The site on this target sets a mixed chemical problem. Greasy patches of methionine and proline lie beside lysines and acidic residues, and between them run loops whose backbone polar groups are open to a partner. A binder has to cover the greasy parts while still giving the charged and polar parts something to pair with. The target was a bacterial cupin domain-containing protein, and the binder was a 63-residue miniprotein whose two long helices lay against it. Every structure and every binding outcome described here was computed by a prediction model; none was measured in the laboratory.

Target sequence: MATKESIYFNGMEVRFKLDEHDTNKQMTMFECIIDAGAKMPVPHYHESFDEAIYGIEGVVTYTIDGKETEVGPGDSAFVGRGIVHGFENRTNERIKFLAVITPGIFGPAYFTEIAAVFNAGGAPDMGKIKDILMRHGLVPVMSK
Starting binder sequence: MTKKEKKIAKLEKSIRDTERRIRLWKEFAKTNPEDKEDIEAFVANSEERIELQKKVIKRIKAQ

Co-folded model of the target and the binder:
């Protein structure tokens, strides 16, 4: 496959290995590298796709439906659609995991759009954040 | 700088940037009450991130 550029934001680096065009929308696949102390911006669930996680390096902590699960090298986890989840790196080192998305309706465009908002400086526009999340099938879990 | 010092500096910068974002979001909420709950959720998550990063810094310094 052709080289795909990394997308950086919020202490995360995302690099797609297979995008929706590579697989005729059957799946997408990306590596996620998380800096020490970084975490997902908000807990959320996926409306129409599932996520499989495979640990490559270091240990990431996922919270899936309120239950914490550590994913180290060779471990796997599954997040079905509709299930609230988040992740964070509680370690002192960068960690890496692989994510596989089925069906292939969630690709680089989400990360490019959200990174532009978070990397712009200042306080990201809440309306823009919510619009991006919803258009890409991510439903944030707001306070209470 | 040493590797240890570089890690700490990166975390400290992240904390400062996050603190600035929280302040700006709280100011925005004052004039946008319809977004207040959504902003509070993002602020709460950001505060948790800061606490996590502080714990990581303490652990690195203790090594």

In the starting model, the binder's first helix placed L24 on the target's G122 and A123, and W25 on A123, P124 and M126, with a side-chain hydrogen bond from W25 to the backbone of P124. Binder K7 and K10 formed salt bridges with the target's E93 and D35. On the second helix, I39 and F42 covered M126, N45 hydrogen-bonded to the backbone of M40 and P41, E48 paired with K39, and L52, V56, R59 and I60 ran along the strand and loop from E88 to N92. This design was the first parent.

Here W25E, with the replacements D35A and E37A, was predicted to lower binding by a wide margin. In the parent, W25 sat on A123, P124 and M126, D35 in the loop between the helices formed a salt bridge with the target's K130, and E37 only grazed S143. The model could not place this mutant reliably, so its new contacts are unknown. A likely factor was the exchange of a large aromatic side chain for a charged one on a greasy patch, although the three replacements were not separated. The parent was unchanged.

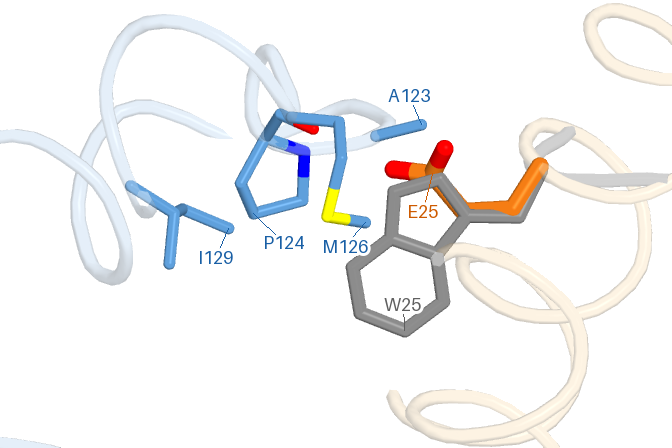
W25E in the binder (old side chain gray, new one orange), with the target's A123, P124, M126 and I129 in blue. Only one of the repeated predictions is pictured each time, with dashes for its possible hydrogen bonds; a bond that most other predictions lack is treated as absent in the text.

After R49F, E48P and E37D were introduced together, the binder was predicted to bind much more loosely. All three positions are on the second helix. E48 had formed a salt bridge with the target's K39, while R49 had hydrogen-bonded to N10 and lain against K39. No trustworthy pose came back for the mutant. Proline commonly disrupts a helix and cannot replace the lost negative charge, which may have contributed. The parent stayed in place.

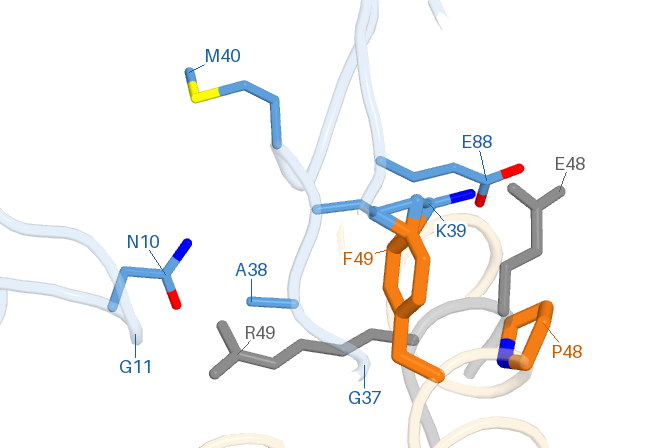
R49F and E48P in the binder, near the target's N10, G37, K39 and M40.

Honestly, the N45I and R49Y mutant looked like a large step backward in the predictions. N45, midway along the second helix, had hydrogen-bonded to the target's K39 and to the backbone of M40 and P41, while R49 had reached N10 and K39. The complex was not modelled with confidence. Isoleucine cannot make side-chain hydrogen bonds, so the loop probably lost its polar partner at position 45; the share due to R49Y is unknown. Neither replacement was kept.

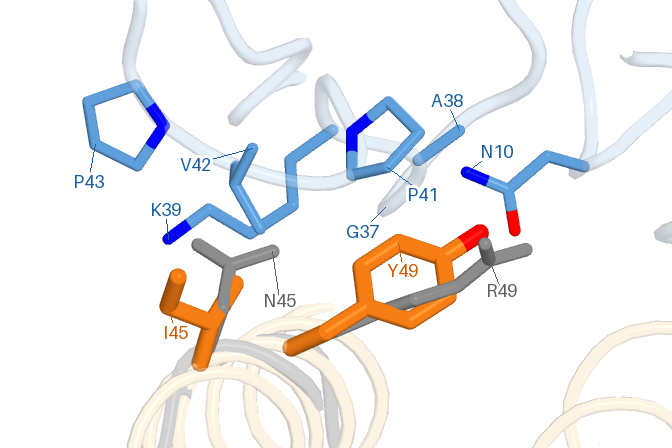
N45I and R49Y in the binder, near the target's N10, K39, P41 and P43.

Once V56A and L11Y were introduced, the binder became a much weaker binder by prediction. V56, late in the second helix, had covered the target's N92, and L11, in the first helix, had made only marginal contact with A36. The model gave no dependable arrangement for the pair. Alanine offers less surface than valine, and tyrosine is bulkier than leucine, but the contacts do not show which change mattered. The parent stood.

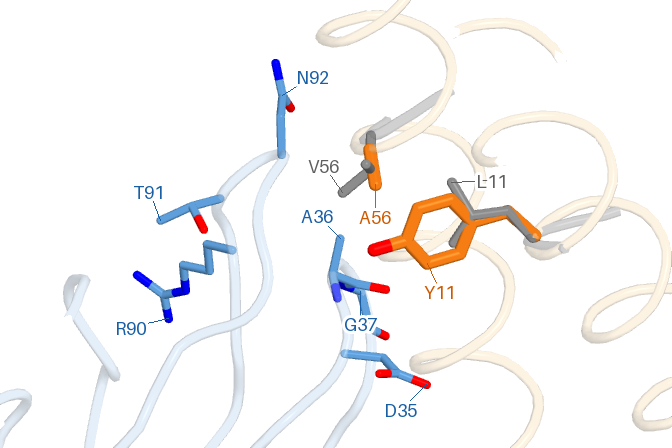
V56A and L11Y in the binder, near the target's D35, A36, R90 and N92.

Here L52H, joined by R59V and Q63N, was predicted to lower binding greatly. L52 had packed against the target's G37, E88 and R90. R59 had hydrogen-bonded to the backbone of R90 and to N92, and Q63, at the binder's tail, had lain at the edge of N92. The mutant's placement was too uncertain to read. Valine cannot form the side-chain hydrogen bonds that R59 had made, a plausible part of the loss. None of the three was carried forward.

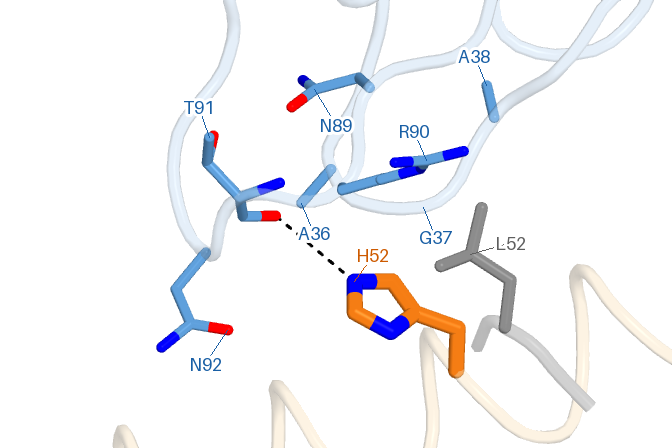
L52H in the binder, near the target's G37, N89, R90 and N92.

After K7E, I39Q and Q63N, the binder was predicted to bind far more loosely. K7, near the start of the first helix, had formed a salt bridge with the target's E93 and a hydrogen bond to the backbone of N92. I39, early in the second helix, had packed on M126. No firm pose was available. Glutamate at position 7 would set like charges together, and glutamine at 39 is more polar than isoleucine; either could have hurt. The parent was retained.

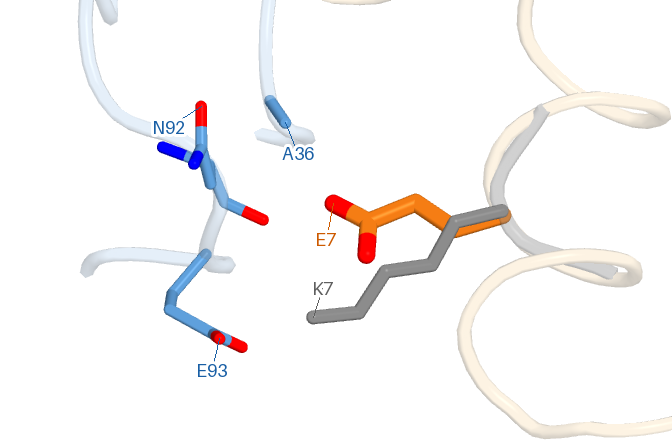
K7E in the binder, near the target's A36, N92 and E93.

Honestly, the F42Y and E48D mutant looked like a long step backward, as far as the model could tell. F42, in the second helix, had been buried against the target's V42, M126, I129 and M142, and E48 had paired with K39. The prediction left the mutant's position unresolved. Tyrosine adds a polar hydroxyl in greasy surroundings, and aspartate is shorter than glutamate, so both replacements are suspects. The parent held.

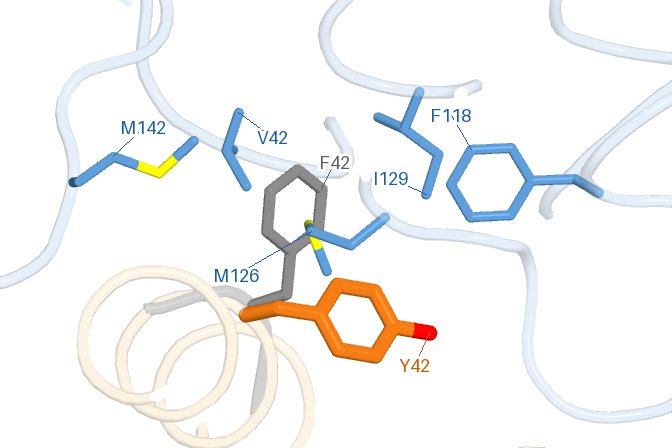
F42Y in the binder, near the target's V42, F118, M126, I129 and M142.

Once W25D, F42M and E40T were introduced, the binder was predicted to become a weaker binder, though this time the model did give a readable pose. D25 merely grazed P124, where W25 had covered three residues and hydrogen-bonded to the backbone. M42 kept M126 and M142 but lost V42 and I129. Position 40 had no steady contact before or after. Elsewhere, the D35 salt bridge with K130, the packing of N45 on P41 and the R59 hydrogen bond to N92 also disappeared. The loss of aromatic surface probably mattered. The parent remained.

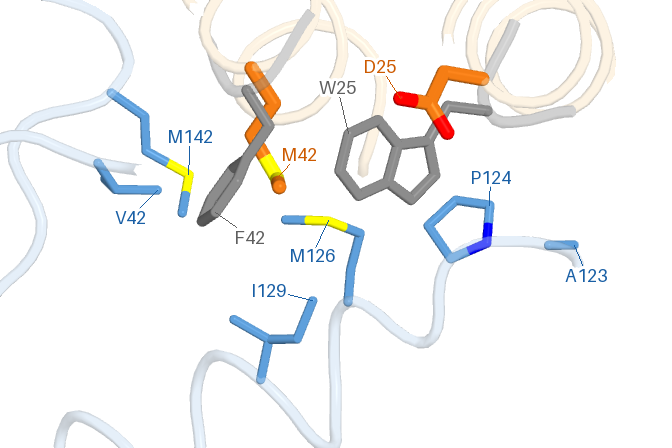
F42M and W25D in the binder, near the target's V42, P124, M126 and M142.

Here A41Y, a single replacement, was predicted to lower binding. A41, in the second helix, had touched only the target's M142. Y41 covered V42, V141 and M142 and hydrogen-bonded to the backbone of V141, while binder R49 gained contact with A38. The contacts therefore grew while the prediction fell, and they do not explain the result. The parent kept its alanine.

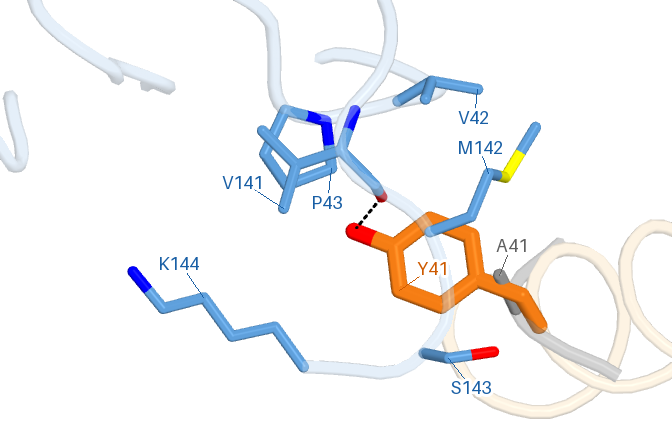
A41Y in the binder, near the target's V42, V141, M142 and S143.

After L24R and Q53R, the binder was predicted to bind much more loosely. L24, in the first helix, had packed on the target's G122 and A123, and Q53, in the second, on G37. The mutant's interface could not be modelled with any certainty. Arginine is large and charged, a poor match for such small, nonpolar neighbors, which may account for the result. Both replacements were dropped.

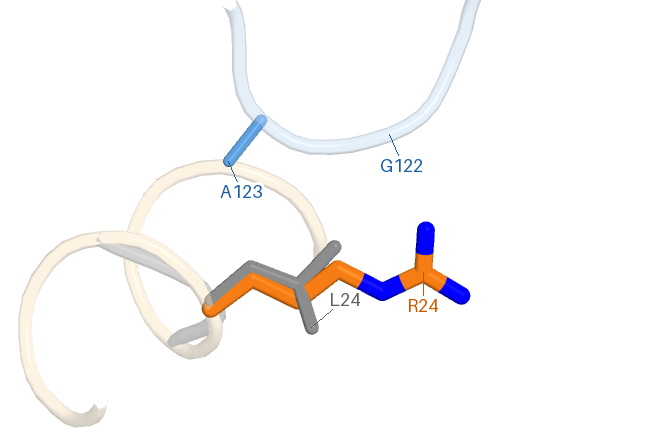
L24R in the binder, near the target's G122 and A123.

Honestly, the R49Q mutant, another single replacement, looked like an improvement in the predictions. R49 had hydrogen-bonded to the target's N10 and packed on K39. Q49 gave up N10, stayed against K39 and hydrogen-bonded to its backbone. Glutamine keeps a polar side chain without setting a positive charge beside a lysine, a reasonable explanation for the gain. R49Q was carried forward, and the design containing it became the parent.

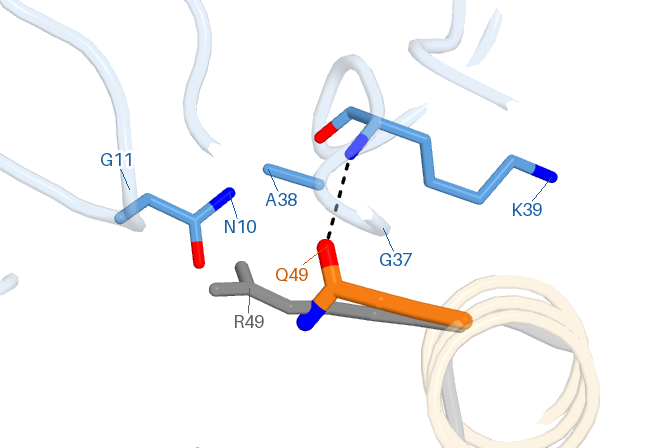
R49Q in the binder, near the target's N10, G37, A38 and K39.

Once W25K and K10E were introduced, the binder became, by prediction, a far weaker binder. W25 had retained its place at P124 and M126, and K10, in the first helix, had formed a salt bridge with the target's D35. The model returned nothing reliable for the pair. Lysine brings charge to a greasy patch, and glutamate would face D35 with a like charge; both probably counted against the mutant. The R49Q design stayed the parent.

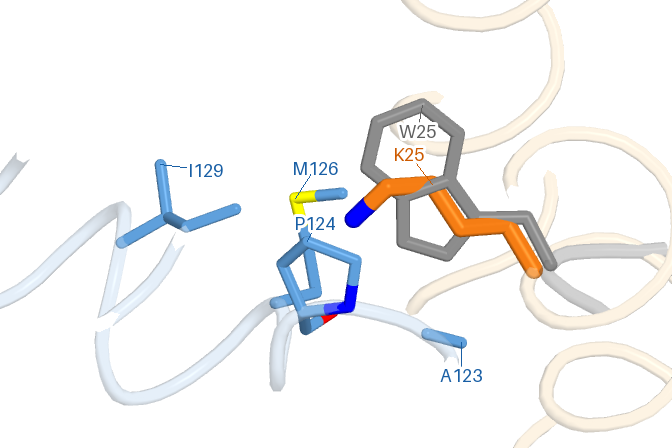
W25K in the binder, near the target's A123, P124, M126 and I129.

Here R21Q and D35Y together were predicted to raise binding. Q21, in the first helix, still packed on the target's P124, as R21 had. In the loop, D35 gave up its salt bridge with K130, and Y35 packed on M126 and G127 instead. E48 gained packing on K39, while N45 lost its contacts with K39 and D38 its packing on M142. The aromatic ring's cover over M126 may have outweighed the lost charge pair, but the two replacements were not tested apart. Both joined the parent.

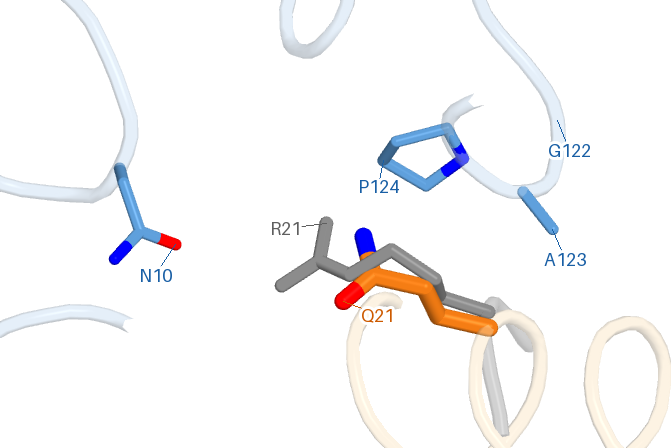
R21Q in the binder, near the target's G122, A123 and P124.

After N45R alone, the binder was predicted to bind much more loosely. In the current parent, N45 hydrogen-bonded to the backbone of the target's M40 and P41 and packed on P41 and P43. The mutant's pose was not credible enough to interpret. Arginine is much larger than asparagine and carries a charge, so it probably did not suit the space beside the prolines. N45 was kept.

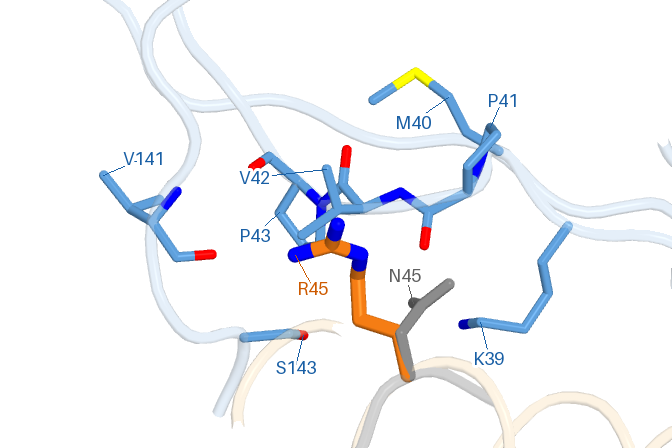
N45R in the binder, near the target's K39, M40, P41 and P43.

Honestly, the F28Q, R20E and E37D mutant looked like an improvement by prediction. F28, in the first helix, had only skimmed the target's M126; Q28 hydrogen-bonded to the backbone of P124 and M126. D37, at the start of the second helix, packed on M142, where E37 had held no steady contact. R20 had brushed G122, and E20 touched nothing steadily. The new polar pairing at position 28 is a plausible source of the gain, though the three were not separated. All were carried forward.

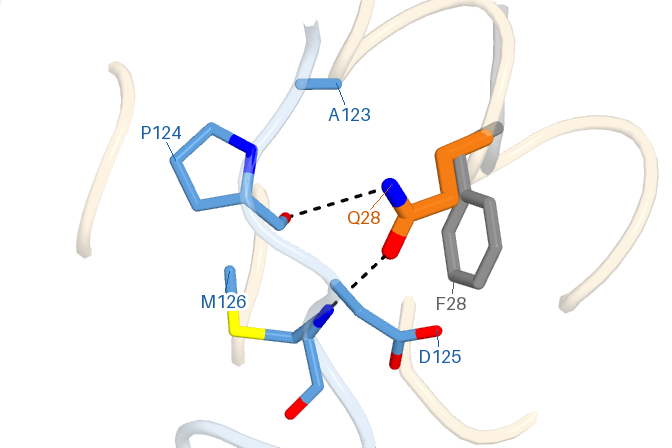
F28Q in the binder, near the target's A123, P124, D125 and M126.

Once R59Q was introduced, the binder became neither a tighter nor a weaker binder in the prediction. R59, near the end of the second helix, had hydrogen-bonded to the backbone of R90 and to N92, and had packed on N92. Q59 kept only the bond to the R90 backbone. That shared bond may be the part that matters most here. The replacement was not adopted, so the parent kept R59.

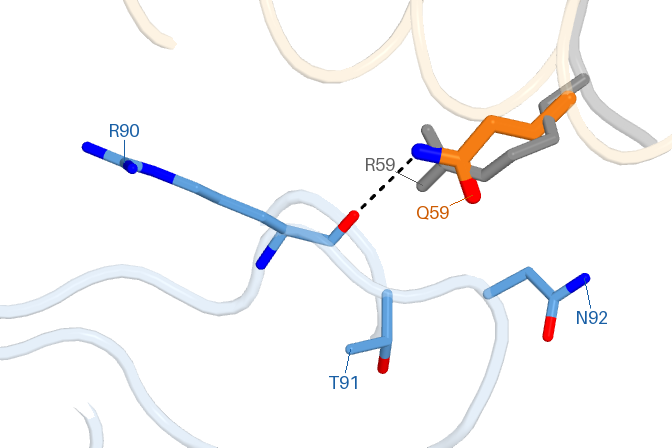
R59Q in the binder, near the target's R90, T91 and N92.

The best design was therefore the parent of that last mutant, carrying R49Q, R21Q, D35Y, R20E, F28Q and E37D. It was predicted to bind far better than the starting design, with a confidently modelled interface.

Final binder sequence: MTKKEKKIAKLEKSIRDTEEQIRLWKEQAKTNPEYKDDIEAFVANSEEQIELQKKVIKRIKAQ

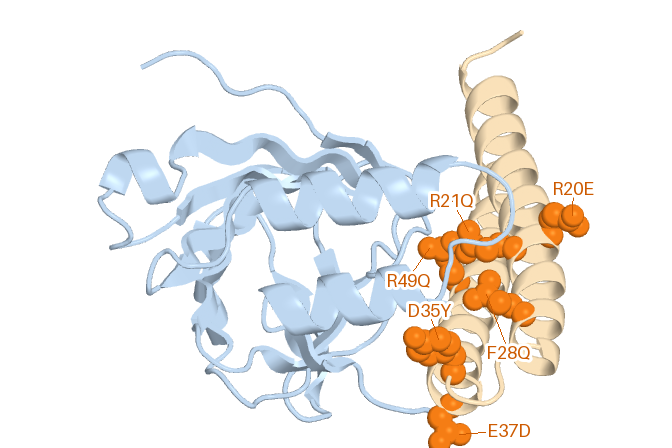
The whole final complex, target pale blue and binder pale orange, with the side chains that differ from the start as orange spheres.

Taken together, the predictions favor a binder that keeps a broad greasy core over the target's P124, M126 and I129. Tryptophan at binder position 25 and phenylalanine at 42 supplied it; acidic or lysine replacements at 25, and tyrosine or methionine at 42, all accompanied losses, though never alone. Position 41 favored a small side chain, since tyrosine by itself was unfavorable. Position 45 favored asparagine, which reaches the M40 and P41 backbone; arginine alone was strongly disfavored. Position 49 favored glutamine beside K39. Tyrosine at 35 and glutamine at 28 suited the region around M126, but each arrived with other replacements. At 59, a side chain able to hydrogen-bond to the R90 backbone seemed sufficient. Lysines at 7 and 10 matched the target's E93 and D35, and glutamate at 48 matched K39. Charge reversal at 7 or 10, and charge placed on the small greasy surface under L24, are best avoided, with the caution that those replacements were only seen in combination.